# Minibinder mutations against a Hahella MobA-like protein

The target is the MobA-like NTP transferase domain-containing protein from Hahella.

Target sequence: MGWLILCAGQSSRFGSNKLLARLDNGRILLEQTLDHLVATGIPVFAVCRQDTPEVYEILERKGLEYGIAPQAQQGMGHSLAWGITQVVSWNWAGIVLADMPFIDVSTLKRLASVADAGNIILPEYQEADGLARAGHPVIFGHSFFKAIQTLQGDRGARSLLERYADSVIRQPVGDAGVLLDIDTPGDIPRE

Starting binder: QPLSLEERLARLERHLDINLRRLREYYRQKGESDSEAMRRDIAAVVAGFRRLARRMIAEYRAAQ

Predicted starting complex, target first:
Amino acid sequence: MGWLILCAGQSSRFGSNKLLARLDNGRILLEQTLDHLVATGIPVFAVCRQDTPEVYEILERKGLEYGIAPQAQQGMGHSLAWGITQVVSWNWAGIVLADMPFIDVSTLKRLASVADAGNIILPEYQEADGLARAGHPVIFGHSFFKAIQTLQGDRGARSLLERYADSVIRQPVGDAGVLLDIDTPGDIPRE
Amino acid sequence: QPLSLEERLARLERHLDINLRRLREYYRQKGESDSEAMRRDIAAVVAGFRRLARRMIAEYRAAQ
């Protein structure tokens, strides 16, 4: 099992590499995301893009394994499809977006506790409007790794959920962090 | 538990070597060995690792 964290995305709307931005608590965005994953005690593999040495430096300092996706410019779906081939021995892979630093360690542990090789775990958070919203990370059992390898362009892992709806376990979580990604500088929460 | 400069550079070299091997294997499986795409990816990876190594050395020297 393991967390497959996708660090190969573009930061074009952010104006700089958003994974290196600082949060209000002073921590680097990517470092906080990684620290939450490491705190679960579950292995981590990072999928990186070429020519991002600051990202490699963070991973090196934390002693984490990583790979550089060939042709990462083709999109996140392409990079994920490559990344899953690097972890084929895992009985499940949690697909983590590197720009989501607010998912609690307890949430990650809860999702991992219900994962196995034959299911897909989809976290859901009920918002104030009463509607449940699907979040991240999505955990794919090993049985779905071949399907992940077919992803192309910017199509994320969530595009597989309709195809495999009978294998999806919708896991309620009390953690709004499963919905919170950082896409522009204005998305960084204030005190 | 900070690593020495030597240990950091050795780990970086290991990761460079592994990633170049993965890159060549990817293109070999596609039947695209020696393609322009492969050469571009290799060059970008090497350039990134060289920049990081130079920065690690420069930071070490500045702290002396």
């Amino acid at each position: 099992m393991g967390w497959l964290i996708l660090c190969a995305g573009q930061s074009s709307r952010f104006g700089s590499n958003k994974l290196l931005a600082r949060l209000d608590n002073g921590r680097i965005l990517l470092e906080q995301t990684l620290d939450h994953l490491v705190a679960t005690g579950i292995p981590v593999f990072a999928v990186c893009r070429q020519d991002t040495p600051e990202v490699y430096e963070i991973l090196e300092r934390k002693g984490l394994e990583y790979g550089i996706a060939p042709q990462a410019q083709q999109g996140m779906g392409h990079s994920l499809a490559w990344g899953i081939t690097q972890v084929v021995s895992w009985n499940w892979a949690g697909i983590v977006l590197a720009d989501m630093p607010f998912i609690d360690v307890s949430t990650l542990k809860r999702l991992a506790s219900v994962a196995d090789a034959g299911n897909i775990i989809l976290p859901e958070y009920q918002e104030a409007d009463g509607l449940a919203r699907a979040g991240h990370p999505v955990i794919f059992g090993h049985s779905f790794f071949k399907a992940i390898q077919t992803l192309q362009g910017d199509r994320g892992a969530r595009s597989l959920l309709e195809r495999y709806a009978d294998s999806v376990i919708r896991q309620p979580v009390g953690d709004a962090g499963v919905l919170l990604d950082i896409d522009t500088p204005g998305d960084i929460p204030r005190e | 538990q900070p690593l020495s400069l030597e240990e950091r550079l050795a780990r970086l070299e290991r990761h460079l070597d592994i990633n170049l091997r993965r890159l060549r294997e990817y293109y070999r499986q596609k039947g695209e060995s020696d393609s322009e795409a492969m050469r571009r990816d290799i060059a970008a990876v090497v350039a990134g690792f060289r920049r990081l190594a130079r920065r690690m050395i420069a930071e070490y020297r500045a702290a002396q």

All structures and outcomes here are model predictions, not experimental results.

## Valine in place of Leu52

Binding is examined with valine in place of the binder's Leu52, and the predicted result is a gain over the starting design. Leucine, on helix 2, rests against the target's Tyr56 and Glu57. Valine keeps both and adds Pro53, which suggests that a compact, branched side chain fits this target helix more snugly. This mutant becomes the incumbent.

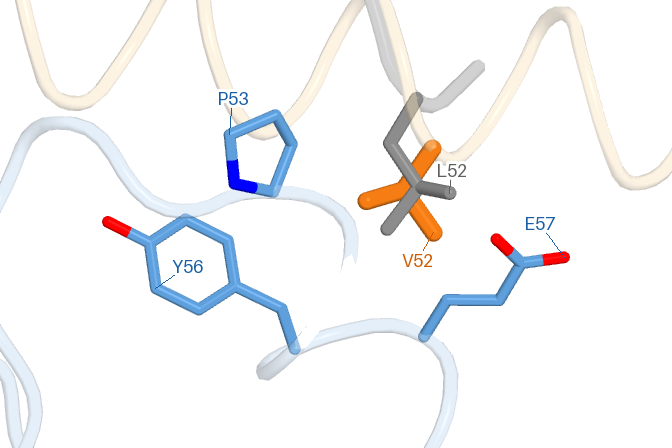
Valine in place of Leu52 beside target Pro53, Tyr56 and Glu57, with the old side chain gray, the new one orange and target residues blue. Dashes in these pictures mark polar contacts in a single prediction; the discussion ignores those that don't recur across predictions.

## Methionine in place of Leu12, tyrosine in place of Phe49

This mutant is classified as strongly affinity-reducing in the prediction. On helix 1, methionine touches the target's Glu60 as leucine does. On helix 2, Phe49 lies against target Tyr56, Tyr66 and Ile68, whereas tyrosine keeps Tyr56, hydrogen-bonds to Tyr66 and loses Ile68. A hydroxyl may suit this nonpolar patch poorly, but neither mutation is tested alone. Both are dropped.

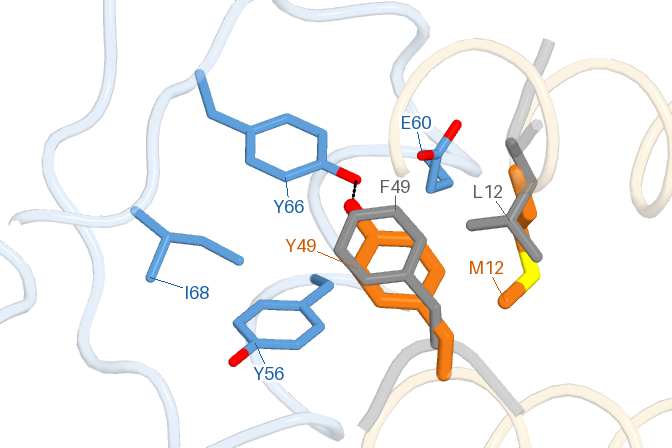
Methionine in place of Leu12 and tyrosine in place of Phe49, with target Tyr56, Glu60, Tyr66 and Ile68.

## Glutamine in place of Asn19

The predicted affinity with glutamine in place of Asn19 trails the incumbent's by a wide margin. Asparagine, on helix 1, sits against the target strand at Gly67 and Ile68 and hydrogen-bonds to the Ile68 backbone. The longer glutamine preserves this and also bonds to the Tyr66 backbone. Elsewhere, binder His15 loses target Glu65 and binder Tyr26 loses target His78. The local contacts do not explain the loss, and the incumbent stays.

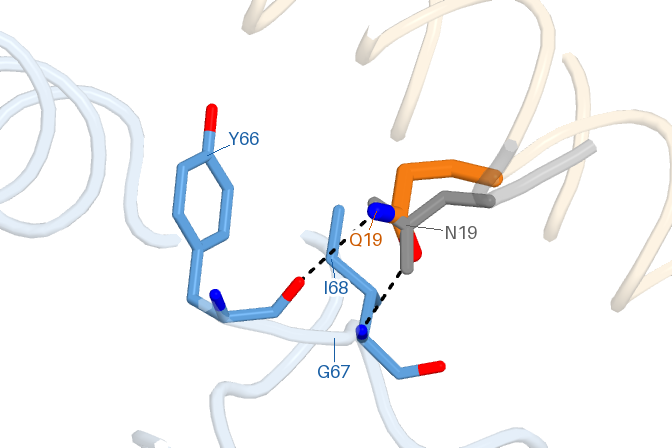
Glutamine in place of Asn19, with target Tyr66, Gly67 and Ile68.

## Tryptophan in place of Asp41

As modelled, tryptophan in place of Asp41 is a large loss for binding. Aspartate, on helix 2, hydrogen-bonds to the backbone of the target's loop residue Gln71. Tryptophan spreads over Gln50, Pro70 and Gln71 without that bond, while binder Tyr26 and Tyr27 lose target His78 and Gln71, respectively. The ring probably trades a polar anchor for bulk that unsettles its neighbors. Asp41 stays.

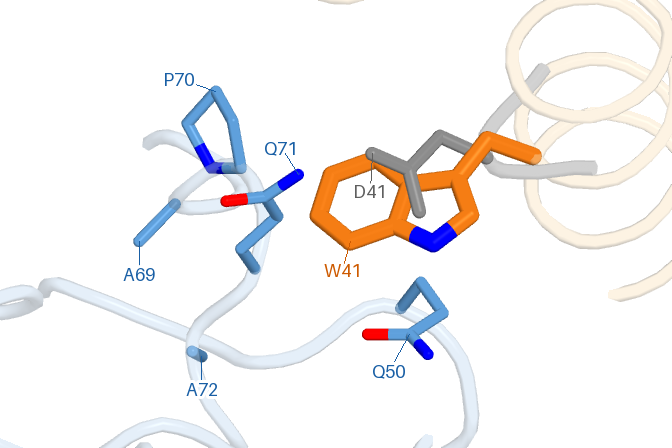
Tryptophan in place of Asp41, with target Gln50, Ala69, Pro70, Gln71 and Ala72.

## Asparagine in place of Leu12

Assessed against the target, this mutant shows a steep fall in computed affinity. Leu12 leans on the target's Glu60 from helix 1. With asparagine, the binder has no reliable predicted placement, so there are no new contacts to interpret. Asparagine is shorter, more polar and less favorable in helices, any of which could matter. Leucine stays.

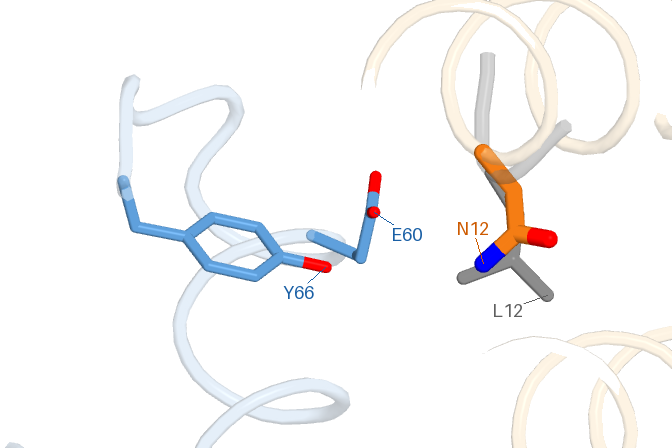
Asparagine in place of Leu12, with target Glu60 and Tyr66.

## Glutamate in place of Arg22

Consider glutamate in place of Arg22. Relative to the incumbent, predicted affinity is sharply lowered. From helix 1, arginine lies along the target's Phe45, Trp82 and Gln86 and hydrogen-bonds to Gln86 and the Tyr66 backbone. Glutamate retains only Trp82, and binder Asp41 also loses its bond to target Gln71. The site appears to need arginine's reach and hydrogen-bond donors, which a shorter acid lacks. Arg22 stays.

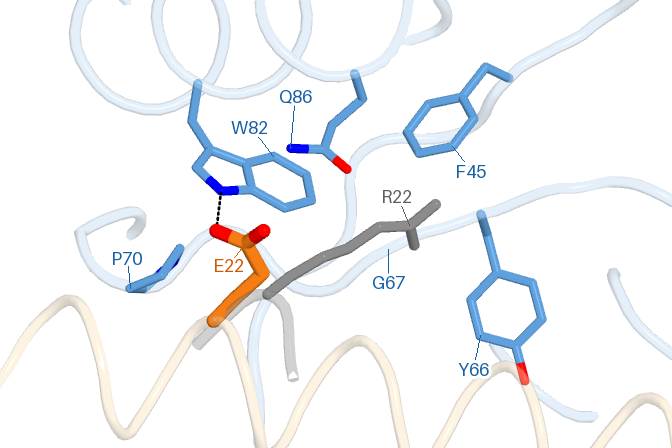
Glutamate in place of Arg22, with target Phe45, Tyr66, Gly67, Pro70, Trp82 and Gln86.

## Glutamine in place of Asn19, tyrosine in place of Arg51

For this pair, the predicted binding result is a gain over the incumbent. Gln19 again hydrogen-bonds to the target backbone at Tyr66 and Ile68. On helix 2, Arg51 touches only target Pro53, while tyrosine covers Glu54 too, perhaps because a ring offers a broader surface. Binder Tyr26 also gains target Trp82.

Glutamine alone fares much worse in the same background, so Tyr51 makes the difference between those mutants. Whether glutamine helps alongside it is unknown. Both mutations enter the new incumbent.

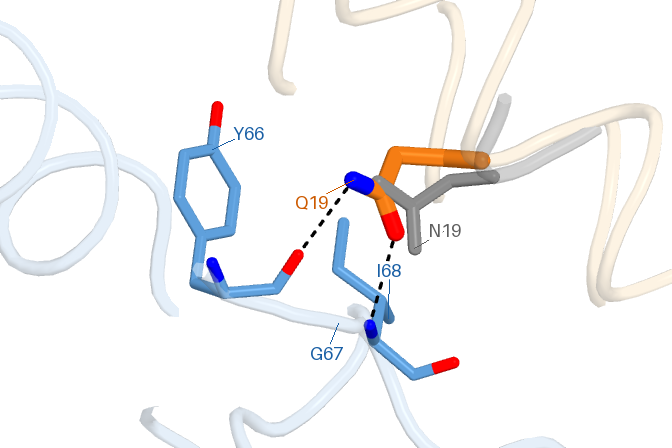
Glutamine in place of Asn19, with target Tyr66, Gly67 and Ile68.

## Histidine in place of Val52, glutamine in place of Glu59

The prediction classes this mutant as heavily affinity-reducing. Histidine keeps the target's Pro53 and Glu57 and hydrogen-bonds to Glu60, but gives up valine's contact with Tyr56. Binder Leu12 loses its contact with Glu60, and His15 its bond to that residue. Farther along helix 2, glutamine removes Glu59's like-charge approach to target Glu57 but makes no lasting contact. Histidine may disrupt the fit around Glu60, though the mutations are not separated. Neither is kept.

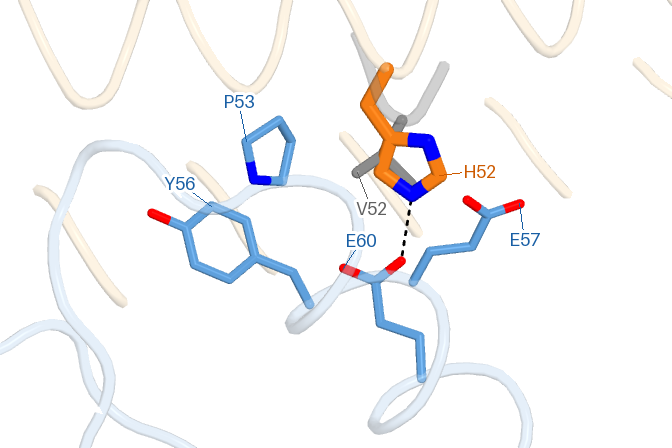
Histidine in place of Val52, with target Pro53, Tyr56, Glu57 and Glu60.

## Phenylalanine in place of Leu23, glutamine in place of Arg40

The predicted affinity of this pair roughly equals the incumbent's. On helix 1, Leu23 touches the target's Pro70, and phenylalanine extends to Ile68 as well. Position 40, on helix 2, has no persistent target contact with either side chain. The ring seems to be accommodated without evident benefit, and the incumbent stands.

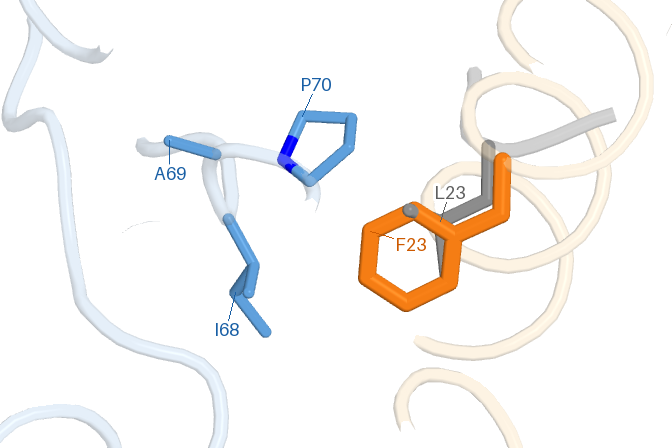
Phenylalanine in place of Leu23, with target Ile68, Ala69 and Pro70.

## Serine in place of Asp41

By the prediction, serine in place of Asp41 is a loss for binding. In this incumbent, aspartate nestles against the target's Pro70 and Gln71 and bonds to the Gln71 backbone. Serine leaves that loop and hydrogen-bonds to Gln50, while binder Tyr26 loses target Trp82. Both larger and smaller replacements forfeit the backbone bond and fare worse, suggesting that it matters. Asp41 stays.

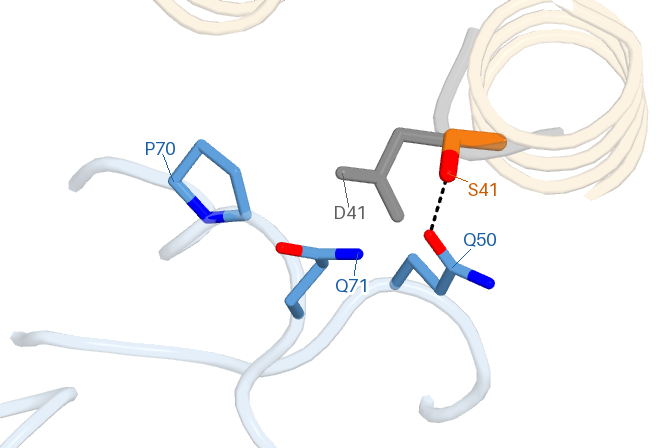
Serine in place of Asp41, with target Gln50, Pro70 and Gln71.

## Alanine in place of Gly48

Set against the target, this mutant shows a loss in modelled affinity. Gly48, on helix 2, only grazes target Pro53 and Tyr56, while alanine's methyl group presses against both. Binder Tyr26 again loses target Trp82, and binder Lys30 gains a bond to target Gln71. The methyl may shift the binder slightly, but the contacts give no firm explanation. Glycine stays.

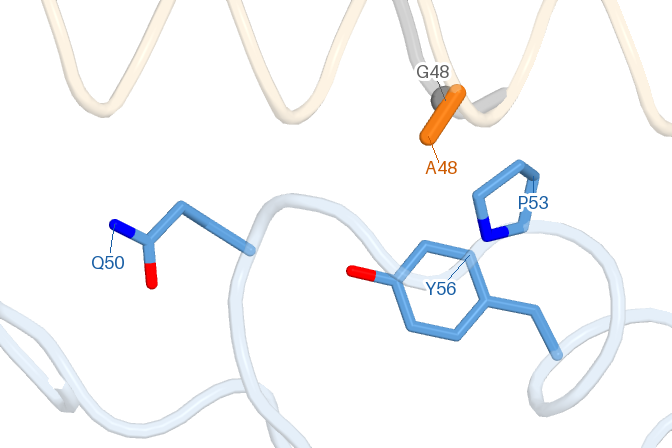
Alanine in place of Gly48, with target Gln50, Pro53 and Tyr56.

## Phenylalanine in place of Leu23, threonine in place of Ala44

Consider these mutations together. Predicted affinity is neither appreciably raised nor lowered. Phe23 again adds the target's Ile68 to Pro70, and threonine, on helix 2, adds target Asp51 to alanine's contact with Gln50. Binder Gln19 loses its bond to the target's Tyr66 backbone, so gains and losses may cancel. Neither mutation is adopted.

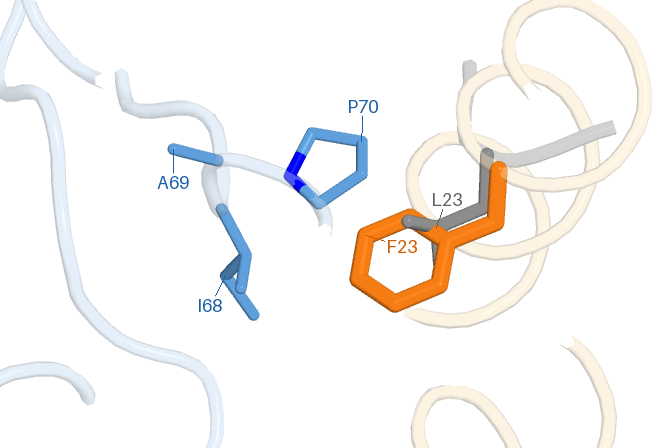
Phenylalanine in place of Leu23, with target Ile68, Ala69 and Pro70.

## Serine in place of His15

Binding with serine in place of His15 is predicted to be on a par with the incumbent. Histidine, on helix 1, both rests against the target's Glu60 and hydrogen-bonds to it. Serine keeps just the bond, which suggests that a donor is enough and the ring is dispensable. With no gain, His15 stays.

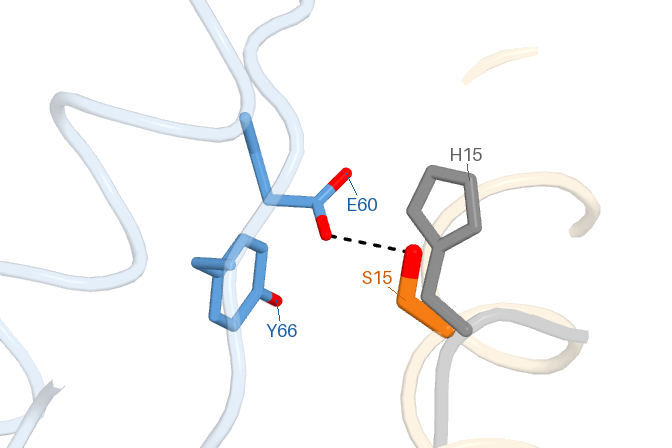
Serine in place of His15, with target Glu60 and Tyr66.

## Alanine in place of Gly48, glutamate in place of Tyr51

This mutant's predicted classification is affinity-neutral. Ala48 again meets the target's Pro53 and Tyr56. Glutamate keeps Pro53 but loses tyrosine's contact with Glu54, which instead forms a salt bridge with binder Arg55. Since alanine alone is unfavorable, glutamate appears to compensate, possibly through that bridge. A ring at position 51 is therefore not essential in this background. The incumbent is retained.

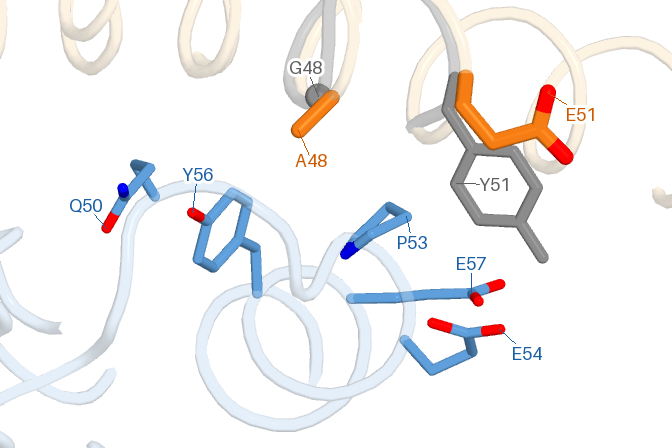
Alanine in place of Gly48 and glutamate in place of Tyr51, with target Gln50, Pro53, Glu54, Tyr56 and Glu57.

## Phenylalanine in place of Leu23, alanine in place of Gly48

The computed affinity conferred by this pair about matches the incumbent's. Phenylalanine reaches target Ile68 beyond leucine's Pro70, and alanine firms up glycine's faint contact with target Pro53 and Tyr56. The larger nonpolar surface at position 23 may offset alanine's cost, but brings no net gain. Neither is carried forward.

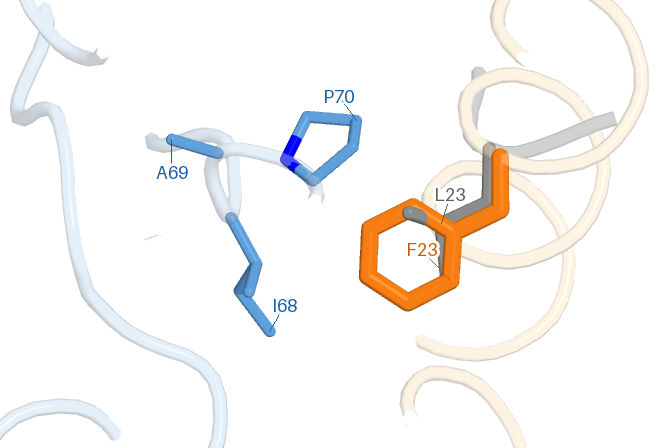
Phenylalanine in place of Leu23, with target Ile68, Ala69 and Pro70.

## The final design and what the target wants

The best design has glutamine in place of Asn19, tyrosine in place of Arg51 and valine in place of Leu52. It is predicted to bind far better than the starting design, with a confidently modelled interface.

Final binder: QPLSLEERLARLERHLDIQLRRLREYYRQKGESDSEAMRRDIAAVVAGFRYVARRMIAEYRAAQ

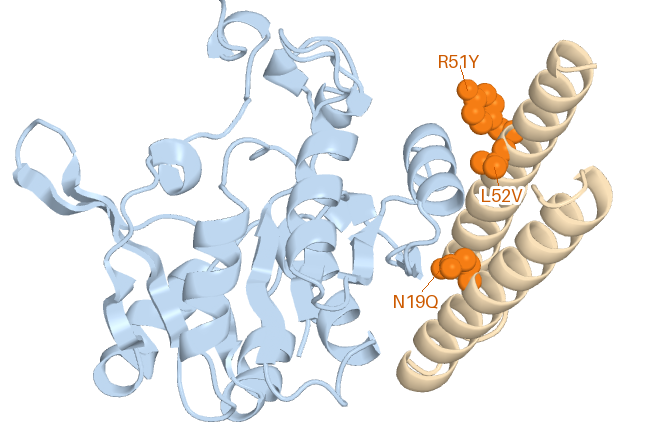
The final complex, with the target pale blue, the binder pale orange and side chains that differ from the start as orange spheres.

On helix 1, the predictions favor leucine at 12 and a hydrogen-bond donor at 15, both facing target Glu60. An amide at 19 bonds to the target strand's backbone, although glutamine succeeds only alongside Tyr51. Arginine is favored at 22, spanning target Phe45, Tyr66, Trp82 and Gln86. Position 23 accepts leucine or phenylalanine, and the unvaried Tyr26 and Tyr27 cover the region around target Pro70 and Gln71.

On helix 2, they favor aspartate at 41 for the target's Gln71 backbone, and Phe49, Tyr51 and a compact valine at 52 against the target surface formed by Pro53, Tyr56 and Tyr66.

They disfavor asparagine at 12, an acid at 22, tryptophan or serine at 41, and alanine alone at 48. Tyr49 and His52 are suspect, though each is seen only with another mutation. Added contact is a poor guide by itself: several mutants touch more of this target without any predicted gain.